# Engineering a nanobody against DnaJ

The target is the bacterial molecular chaperone DnaJ.

Target sequence, possibly a single domain: MTKRSETFLSLVHSDPANPLFRFSLGQCLLQEGKAQDALIHLEKAAAAKADWMMPKILLGKCYLALGQKEPAKVVLQEALQCAVSQGHEDPEAELRVLLSQL

Starting nanobody, numbered sequentially rather than by an antibody scheme: QVQLQESGGGLVQAGGSLRLSCAASGSIFRIDIMGWYRQAPGKEREQVAGINSYGATLYADSVKGRFTISRDNDTVYLQMNSLKPEDTAVYYCAAVAEGRDRPGTAQRYWGQGTQVTVSS

Predicted complex (target, then binder):
């Protein structure tokens, strides 16, 4: 049985510029508790599309898992801006709570 | 072995809508990504939309706001609204999946394609 992270790593190797493959790898690694390994992939996914909210949220959570509050605040505030401008009410509420705790 | 079967293509006037479906079948252990690609005559195949196993989606800029990808189990859908002549292409379903006949090996599978033609 192949780990899902091994599958996504293979996809990223075959198409390094595909933002969904990159994000999926980062998301999977974070779910596996490998925040340090996930960091570079979530950074690349967040950079690939400026208006893409989800990588910013996961990147922020990744920074928090690594104890890096300042970068986490920055990217989570960017995610909040995406949520507000794009009308994502549930993520907006969750982000406001998360940011209040930092 | 995993097979993908598209349906829902056809001829539609500009401004209209179509809904594509793609069912994955066979001896499937796990599907990690599903998505839609398209290829117009004389152009390279391009990714239109994708959805991963966690529900995260991504769209090509040319279809953002007009197309919506969704997934229900082993079936992926593409709702195409406000269609333009530029959307005319063969649309291909794609999946990255692990079949039970090849454990430990995820592969990319392609459907045979369905023609979408948008007339002006």
């Amino acid at each position: 049985m192949t780990k899902r992270s091994e599958t996504f790593l293979s996809l990223v190797h075959s198409d390094p510029a595909n933002p969904l493959f990159r994000f999926s790898l980062g998301q999977c690694l974070l779910q596996e508790g490998k925040a340090q390994d996930a960091l570079i992939h979530l950074e690349k996914a967040a950079a690939a599309k400026a208006d893409w909210m989800m990588p910013k949220i996961l990147l922020g959570k990744c920074y928090l898992a690594l104890g890096q509050k300042e970068p986490a605040k920055v990217v989570l505030q960017e995610a909040l801006q995406c949520a507000v401008s794009q009308g994502h009410e549930d993520p907006e509420a969750e982000l406001r709570v998360l940011l209040s705790q930092l | 072995q995993v097979q993908l079967q598209e349906s829902g293509g056809g001829l539609v006037q500009a401004g209209g809508s179509l809904r594509l479906s793609c069912a994955a079948s066979g001896s499937i252990f796990r599907i990690d990504i599903m998505g839609w690609y398209r290829q117009a005559p004389g152009k390279e195949r391009e990714q239109v939309a994708g959805i991963n196993s966690y529900g995260a989606t991504l769209y090509a800029d040319s279809v953002k706001g007009r197309f919506t990808i969704s997934r229900d189990n082993d079936t992926v859908y593409l709702q195409m609204n406000s269609l333009k002549p530029e959307d005319t292409a063969v649309y291909y379903c794609a999946a990255v999946a692990e079949g039970r006949d090849r454990p430990g090996t995820a592969q990319r599978y392609w459907g045979q394609g369905t023609q979408v033609t948008v007339s002006s």

All structures, and all judgments of whether a mutation strengthens, weakens or preserves binding, are computed rather than measured.

## CDR1 and its neighboring loops

The first design introduces R30E, G104T and R108Y into the starting nanobody, its parent, and is predicted to bind more weakly. E30 replaces a like-charge pairing with a salt bridge to target R4, but gives up a hydrogen bond to the backbone of target T2. Packing against target M1 and T7 also disappears. The better charge match apparently cannot offset the other changes.

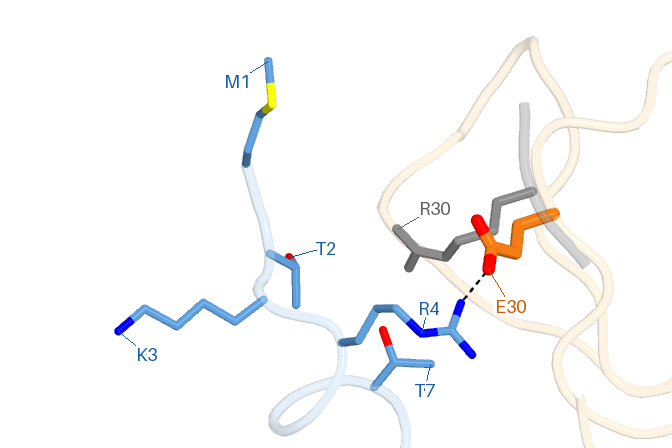
R30E near target M1, T2, K3, R4 and T7, with the old side chain gray, the new one orange and target residues blue. Dashes in these pictures mark polar contacts in a single prediction; the discussion ignores those that don't recur across predictions.

Combining R30E with Y54E and Y59K also lowers predicted affinity. The salt bridge forms again, but where binder Y54 lay against target Q27, C28 and Q31, glutamate reaches only Q27. Losing the ring may contribute, although the mutations are not separated.

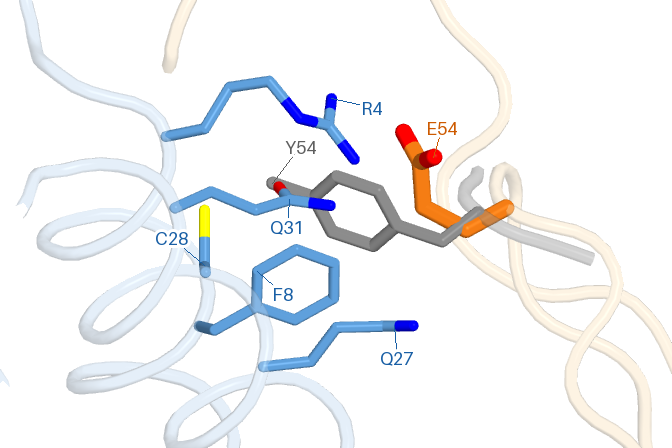
Y54E beside target R4, F8, Q27, C28 and Q31.

G50K, L58M and V96I together bring a large predicted loss, and the nanobody can no longer be placed reliably on the target. Binder G50 lies close to target L20, so a long, charged lysine may not fit there, but no dependable contacts are available to confirm this.

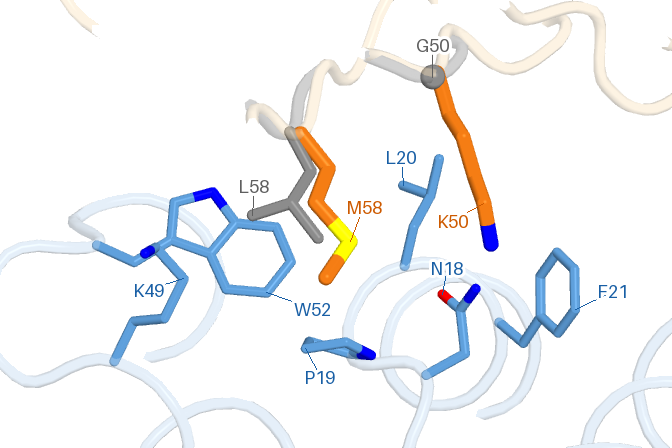
L58M and G50K laid onto the parent's pose, near target N18, P19, L20, F21, K49 and W52.

With F29V, D32L and E98M, predicted affinity is about unchanged, and the starting nanobody remains the parent. L32 still touches target T7 and F8 but cannot form the aspartate's salt bridge to R4. A new bridge between binder R108 and target D15 may compensate.

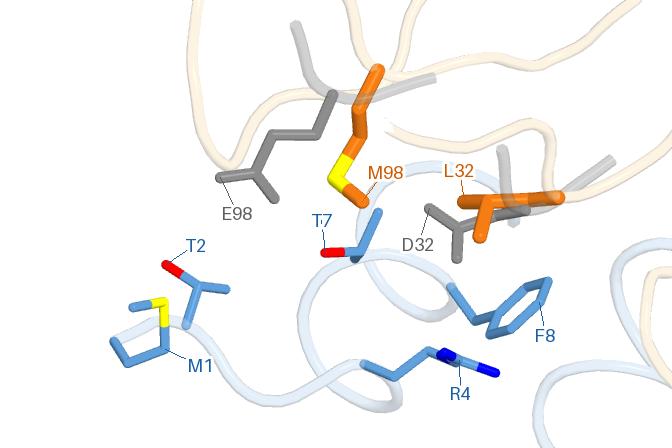
D32L and E98M with target M1, T2, R4, T7 and F8.

## CDR2 and the patch around target F8

L58P, in CDR2, is predicted to weaken binding. Proline stays against target L20, K49 and W52 but loses P19, and several CDR1 contacts rearrange. Because proline restricts the backbone, it may alter how the whole nanobody sits.

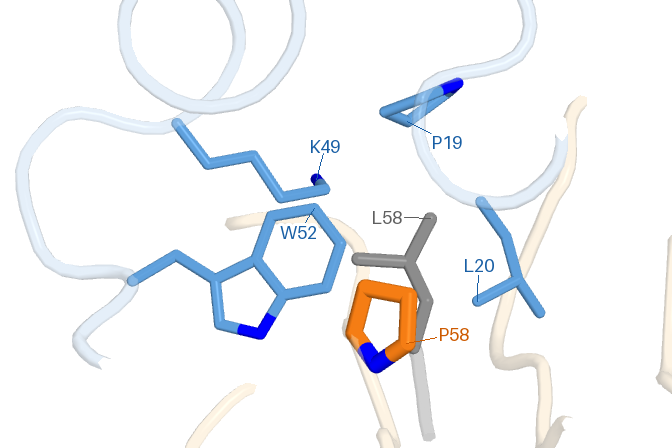
L58P among target P19, L20, K49 and W52.

The next design carries D32E, Y54F and A97L, and predicted affinity rises, making it the new parent. F54 keeps the tyrosine's contacts with target Q27, C28 and Q31 and adds R4 and F8. E32 preserves the salt bridge to target R4, while L97 has no consistent partner. Removing the hydroxyl plausibly lets the ring settle against nonpolar F8, though the gain belongs to the three mutations as a set.

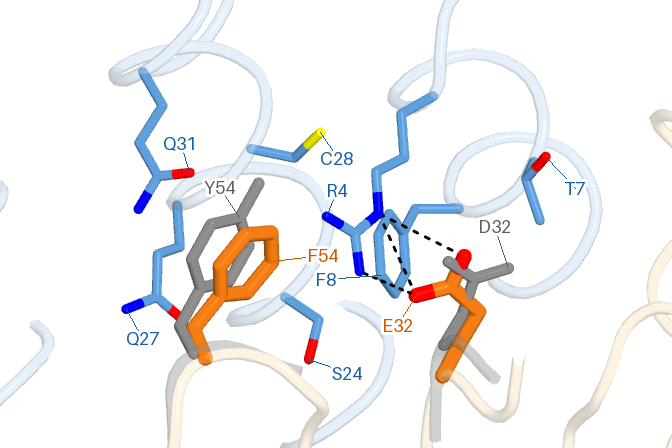
Y54F and D32E with target R4, T7, F8, S24, Q27, C28 and Q31.

The reversion E32D, together with Q107Y and R108Q, gives a predicted loss. D32 makes the same contacts as E32, and Y107 does not engage the target. Q108, however, loses the arginine's salt bridge to target D15 and most of its contact with F21, which may explain the decline.

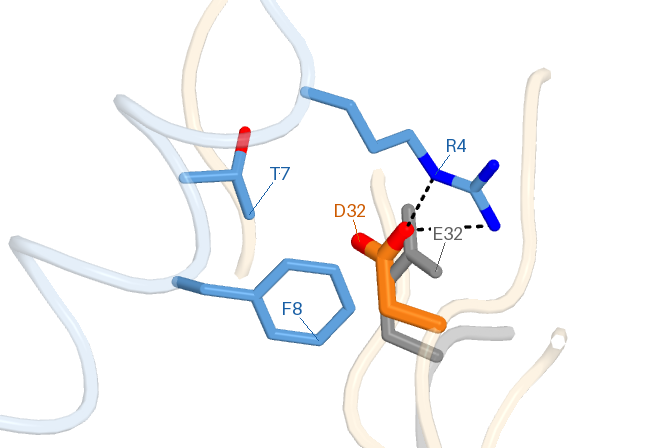
E32D beside target R4, T7 and F8.

## CDR3 and the target's first helix

V96F alone is predicted to strengthen binding and is carried forward. Like valine, this CDR3 phenylalanine rests on target L11 and F21, and its greater bulk probably covers that hydrophobic pair more fully. Binder E98 and G104 gain contacts with target T7, while binder R108 lets go of target D15 and F21.

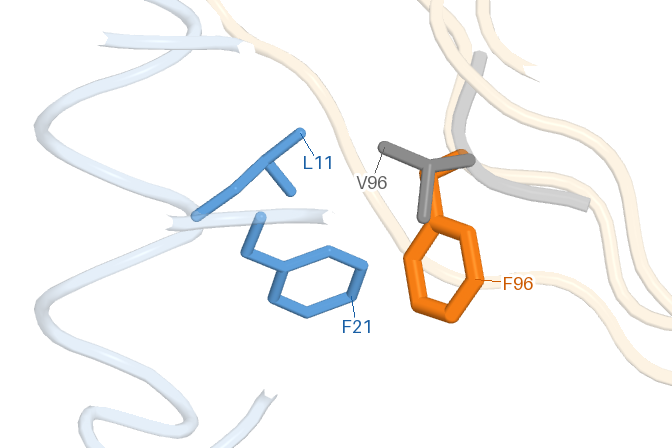
V96F against target L11 and F21.

T105V leaves predicted affinity essentially level and is not adopted. The threonine only grazes target T7 and the valine makes no lasting contact, so little changes at the interface.

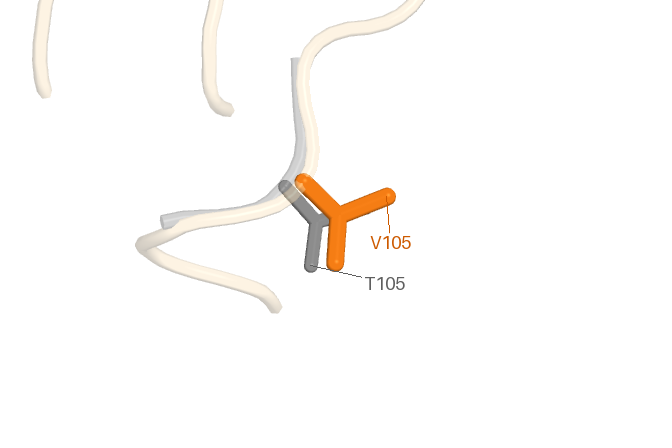
T105V, with no target residue near enough to be drawn.

F96I likewise makes no clear difference to predicted binding, so the parent keeps F96. Isoleucine still meets target L11 and F21, although the contacts of binder E98 and G104 with target T7 lapse. The position seems to reward a hydrophobic side chain larger than valine, whether or not it is aromatic.

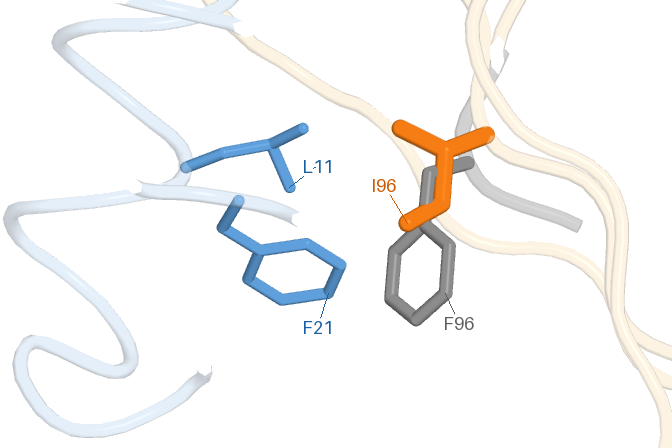
F96I against target L11 and F21.

A design combining F29S, R100E and T105V is predicted to bind more tightly and becomes the parent. Positions 29 and 100 have no stable target contact before or after, and V105 only brushes target T7 and S10. Nearby, however, the hydrogen bond from binder G104 to target T7 now joins the two backbones, and the backbone of binder A106 bonds to target S10. Since T105V alone was neutral, at least one of the other mutations seems necessary, perhaps to reposition CDR3.

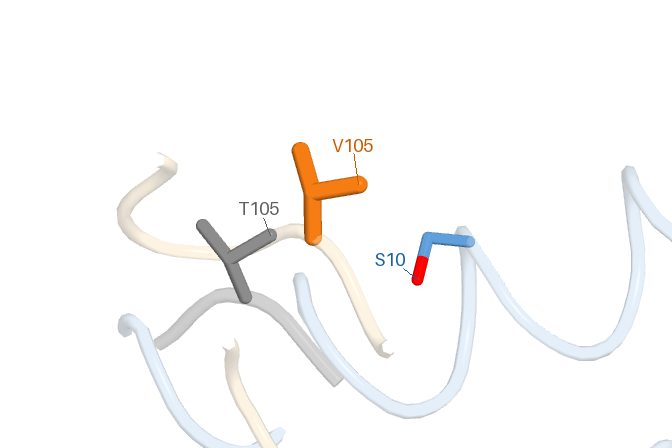
T105V near target S10.

## The central hydrophobic surface and its rim

With F54E, L58W and A106D, predicted affinity falls sharply. E54 forms a salt bridge to target R4 but abandons F8, C28 and Q31. W58 loses target K49, and D106 loses both the backbone bond to target S10 and the contact with L11. A new charge pair appears to be a poor exchange for so much packing.

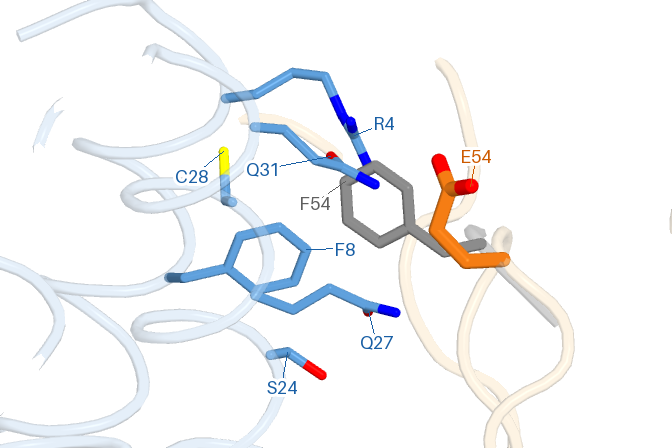
F54E among target R4, F8, S24, Q27, C28 and Q31.

The single CDR1 mutation I33R causes a large predicted loss, leaving no trustworthy model of the complex. In the parent, I33 nestles among target F8, L11, L20 and F21. Arginine probably fails here because it is too long for the site and its charge is costly to bury among nonpolar groups.

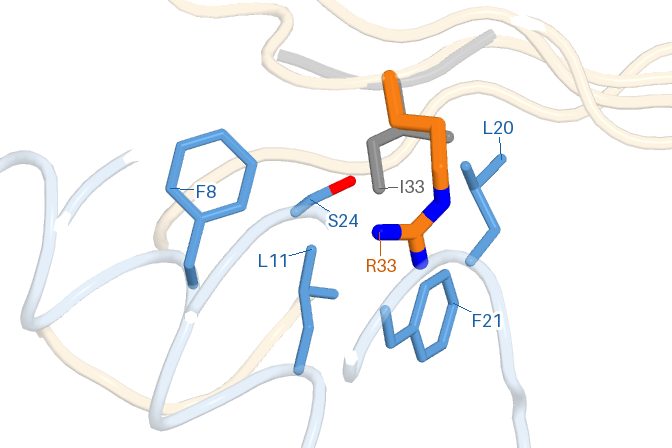
I33R laid onto the parent's pose, among target F8, L11, L20, F21 and S24.

S53Y, G104N and V105F are together predicted to weaken binding. N104 makes hydrogen bonds to target E6 and the K3 backbone, and F105 leans on target S10. In exchange, the serine's hydrogen bond to target R4 and the glycine's backbone bond to target T7 are lost. The small original residues may suit these sites better.

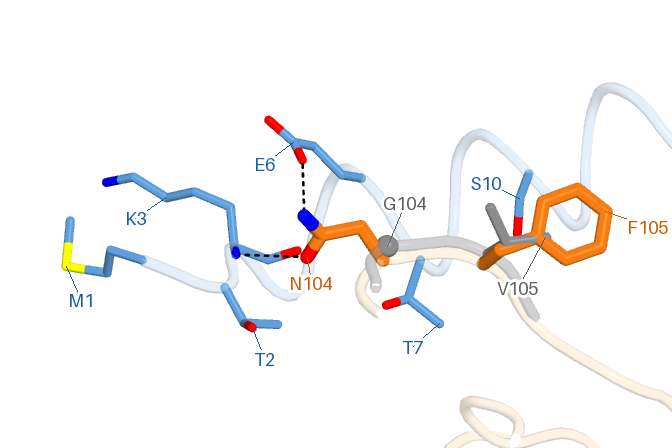
G104N and V105F with target M1, T2, K3, E6, T7 and S10.

For the set F54N, L97A and G104R, predicted affinity falls. N54 hydrogen-bonds to target Q27 but surrenders the ring's contacts with R4, F8, C28 and Q31. R104 trades the backbone bond to target T7 for a salt bridge to E6. Again, new polar contacts do not seem to repay what is removed.

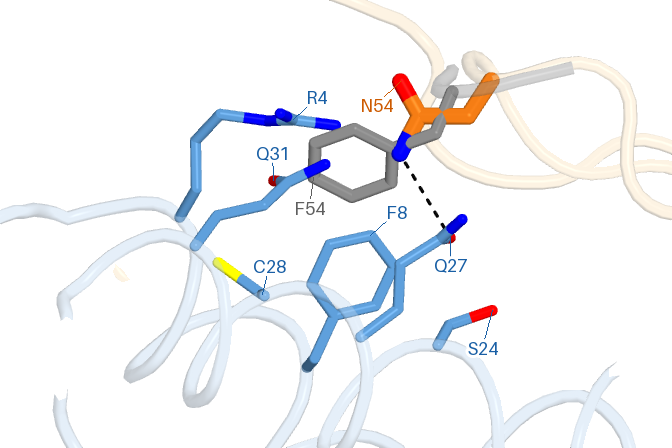
F54N among target R4, F8, S24, Q27, C28 and Q31.

The design bearing N52D, F96T and A106Y is predicted to bind far more weakly, and its position on the target is uncertain. Each mutation could disturb a contact in the parent. D52 puts a charge where asparagine bonds to target S24 and Q27, T96 offers target L11 and F21 a small polar group, and Y106 adds bulk beside target S10. Their shares of the loss cannot be assigned.

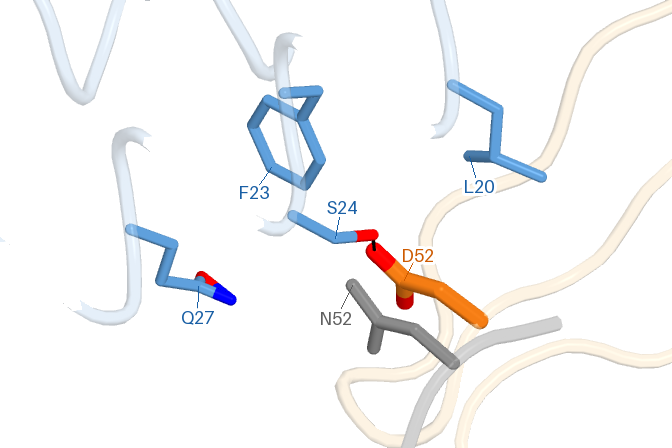
N52D near target L20, F23, S24 and Q27.

## Side chains of CDR2 and CDR1

L58N roughly preserves predicted affinity, and the parent retains leucine. Asparagine loses target P19 but still lies against L20 and W52. Both N58 and the backbone of binder Y59 hydrogen-bond to target K49, which loses its salt bridge to binder D61. This partly polar site appears to accept either kind of side chain.

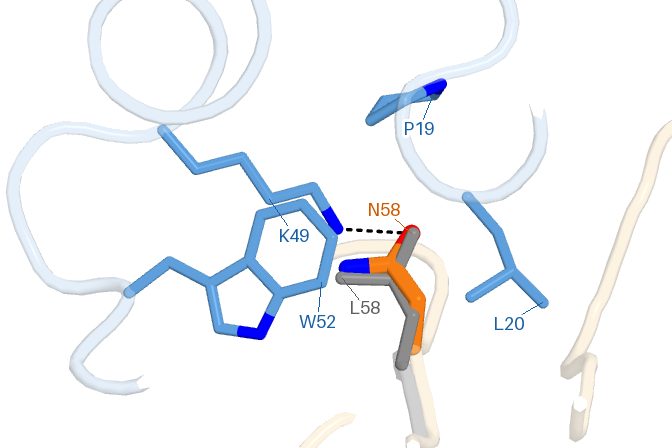
L58N among target P19, L20, K49 and W52.

F54H is predicted to weaken binding greatly. Histidine touches target Q27 and hydrogen-bonds to Q31, but no longer reaches R4, F8 or C28, and the backbone bond between binder G104 and target T7 also goes. As a lone mutation, it suggests that an aromatic ring is not enough at position 54, and that size and hydrophobicity matter.

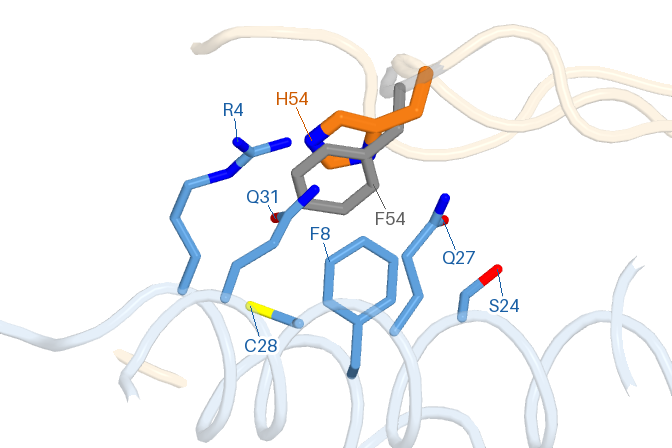
F54H among target R4, F8, S24, Q27, C28 and Q31.

R30F yields a predicted loss. Phenylalanine keeps contact with target R4 and removes the like-charge pairing, so the local contacts do not explain the result. The cause may be indirect: binder E32 packs less closely with target R4, and binder G104 loses its backbone bond to target T7.

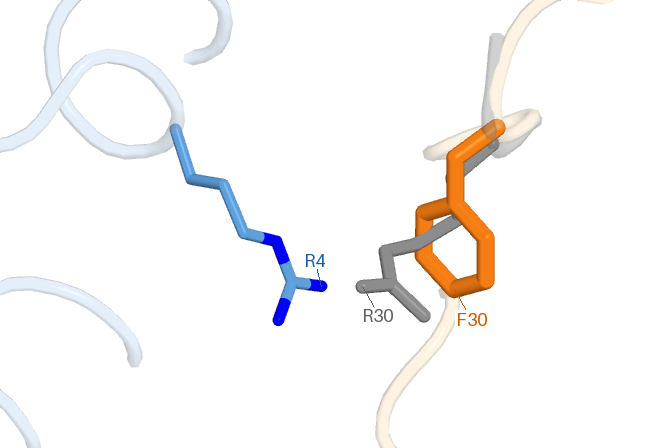
R30F beside target R4.

## The interface as a whole

The best design carries F29S, D32E, Y54F, V96F, A97L, R100E and T105V. Its interface is modelled with confidence, and it is predicted to bind far more tightly than the starting nanobody.

Its sequence is: QVQLQESGGGLVQAGGSLRLSCAASGSISRIEIMGWYRQAPGKEREQVAGINSFGATLYADSVKGRFTISRDNDTVYLQMNSLKPEDTAVYYCAAFLEGEDRPGVAQRYWGQGTQVTVSS

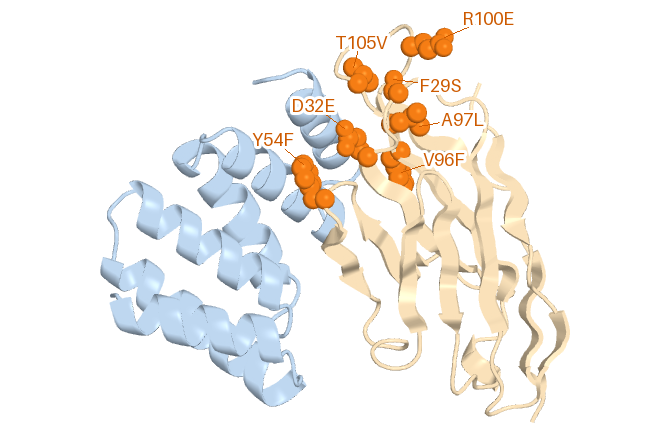
The final complex, with the target pale blue, the nanobody pale orange and side chains that differ from the start as orange spheres.

The predictions favor a hydrophobic center built from three binder positions. Isoleucine at 33 sits among target F8, L11, L20 and F21. Phenylalanine at 54 spans target R4, F8, Q27, C28 and Q31, and phenylalanine or isoleucine at 96 covers target L11 and F21.

Around this center, the favored design keeps polar partners: binder E32 and S53 for target R4, and binder N52 for target S24 and Q27. Its small CDR3 residues, G104 and A106, bond through their backbones to target T7 and S10. Binder position 58 accepts leucine or asparagine.

The predictions argue against arginine at binder position 33, histidine or other strongly polar residues at 54, and proline at 58. On the weaker evidence of combined mutations, they also discourage enlarging binder G50, S53, G104 or A106. They favor leaving binder R30 in place despite its positive neighbor, and generally prefer intact packing to an extra salt bridge.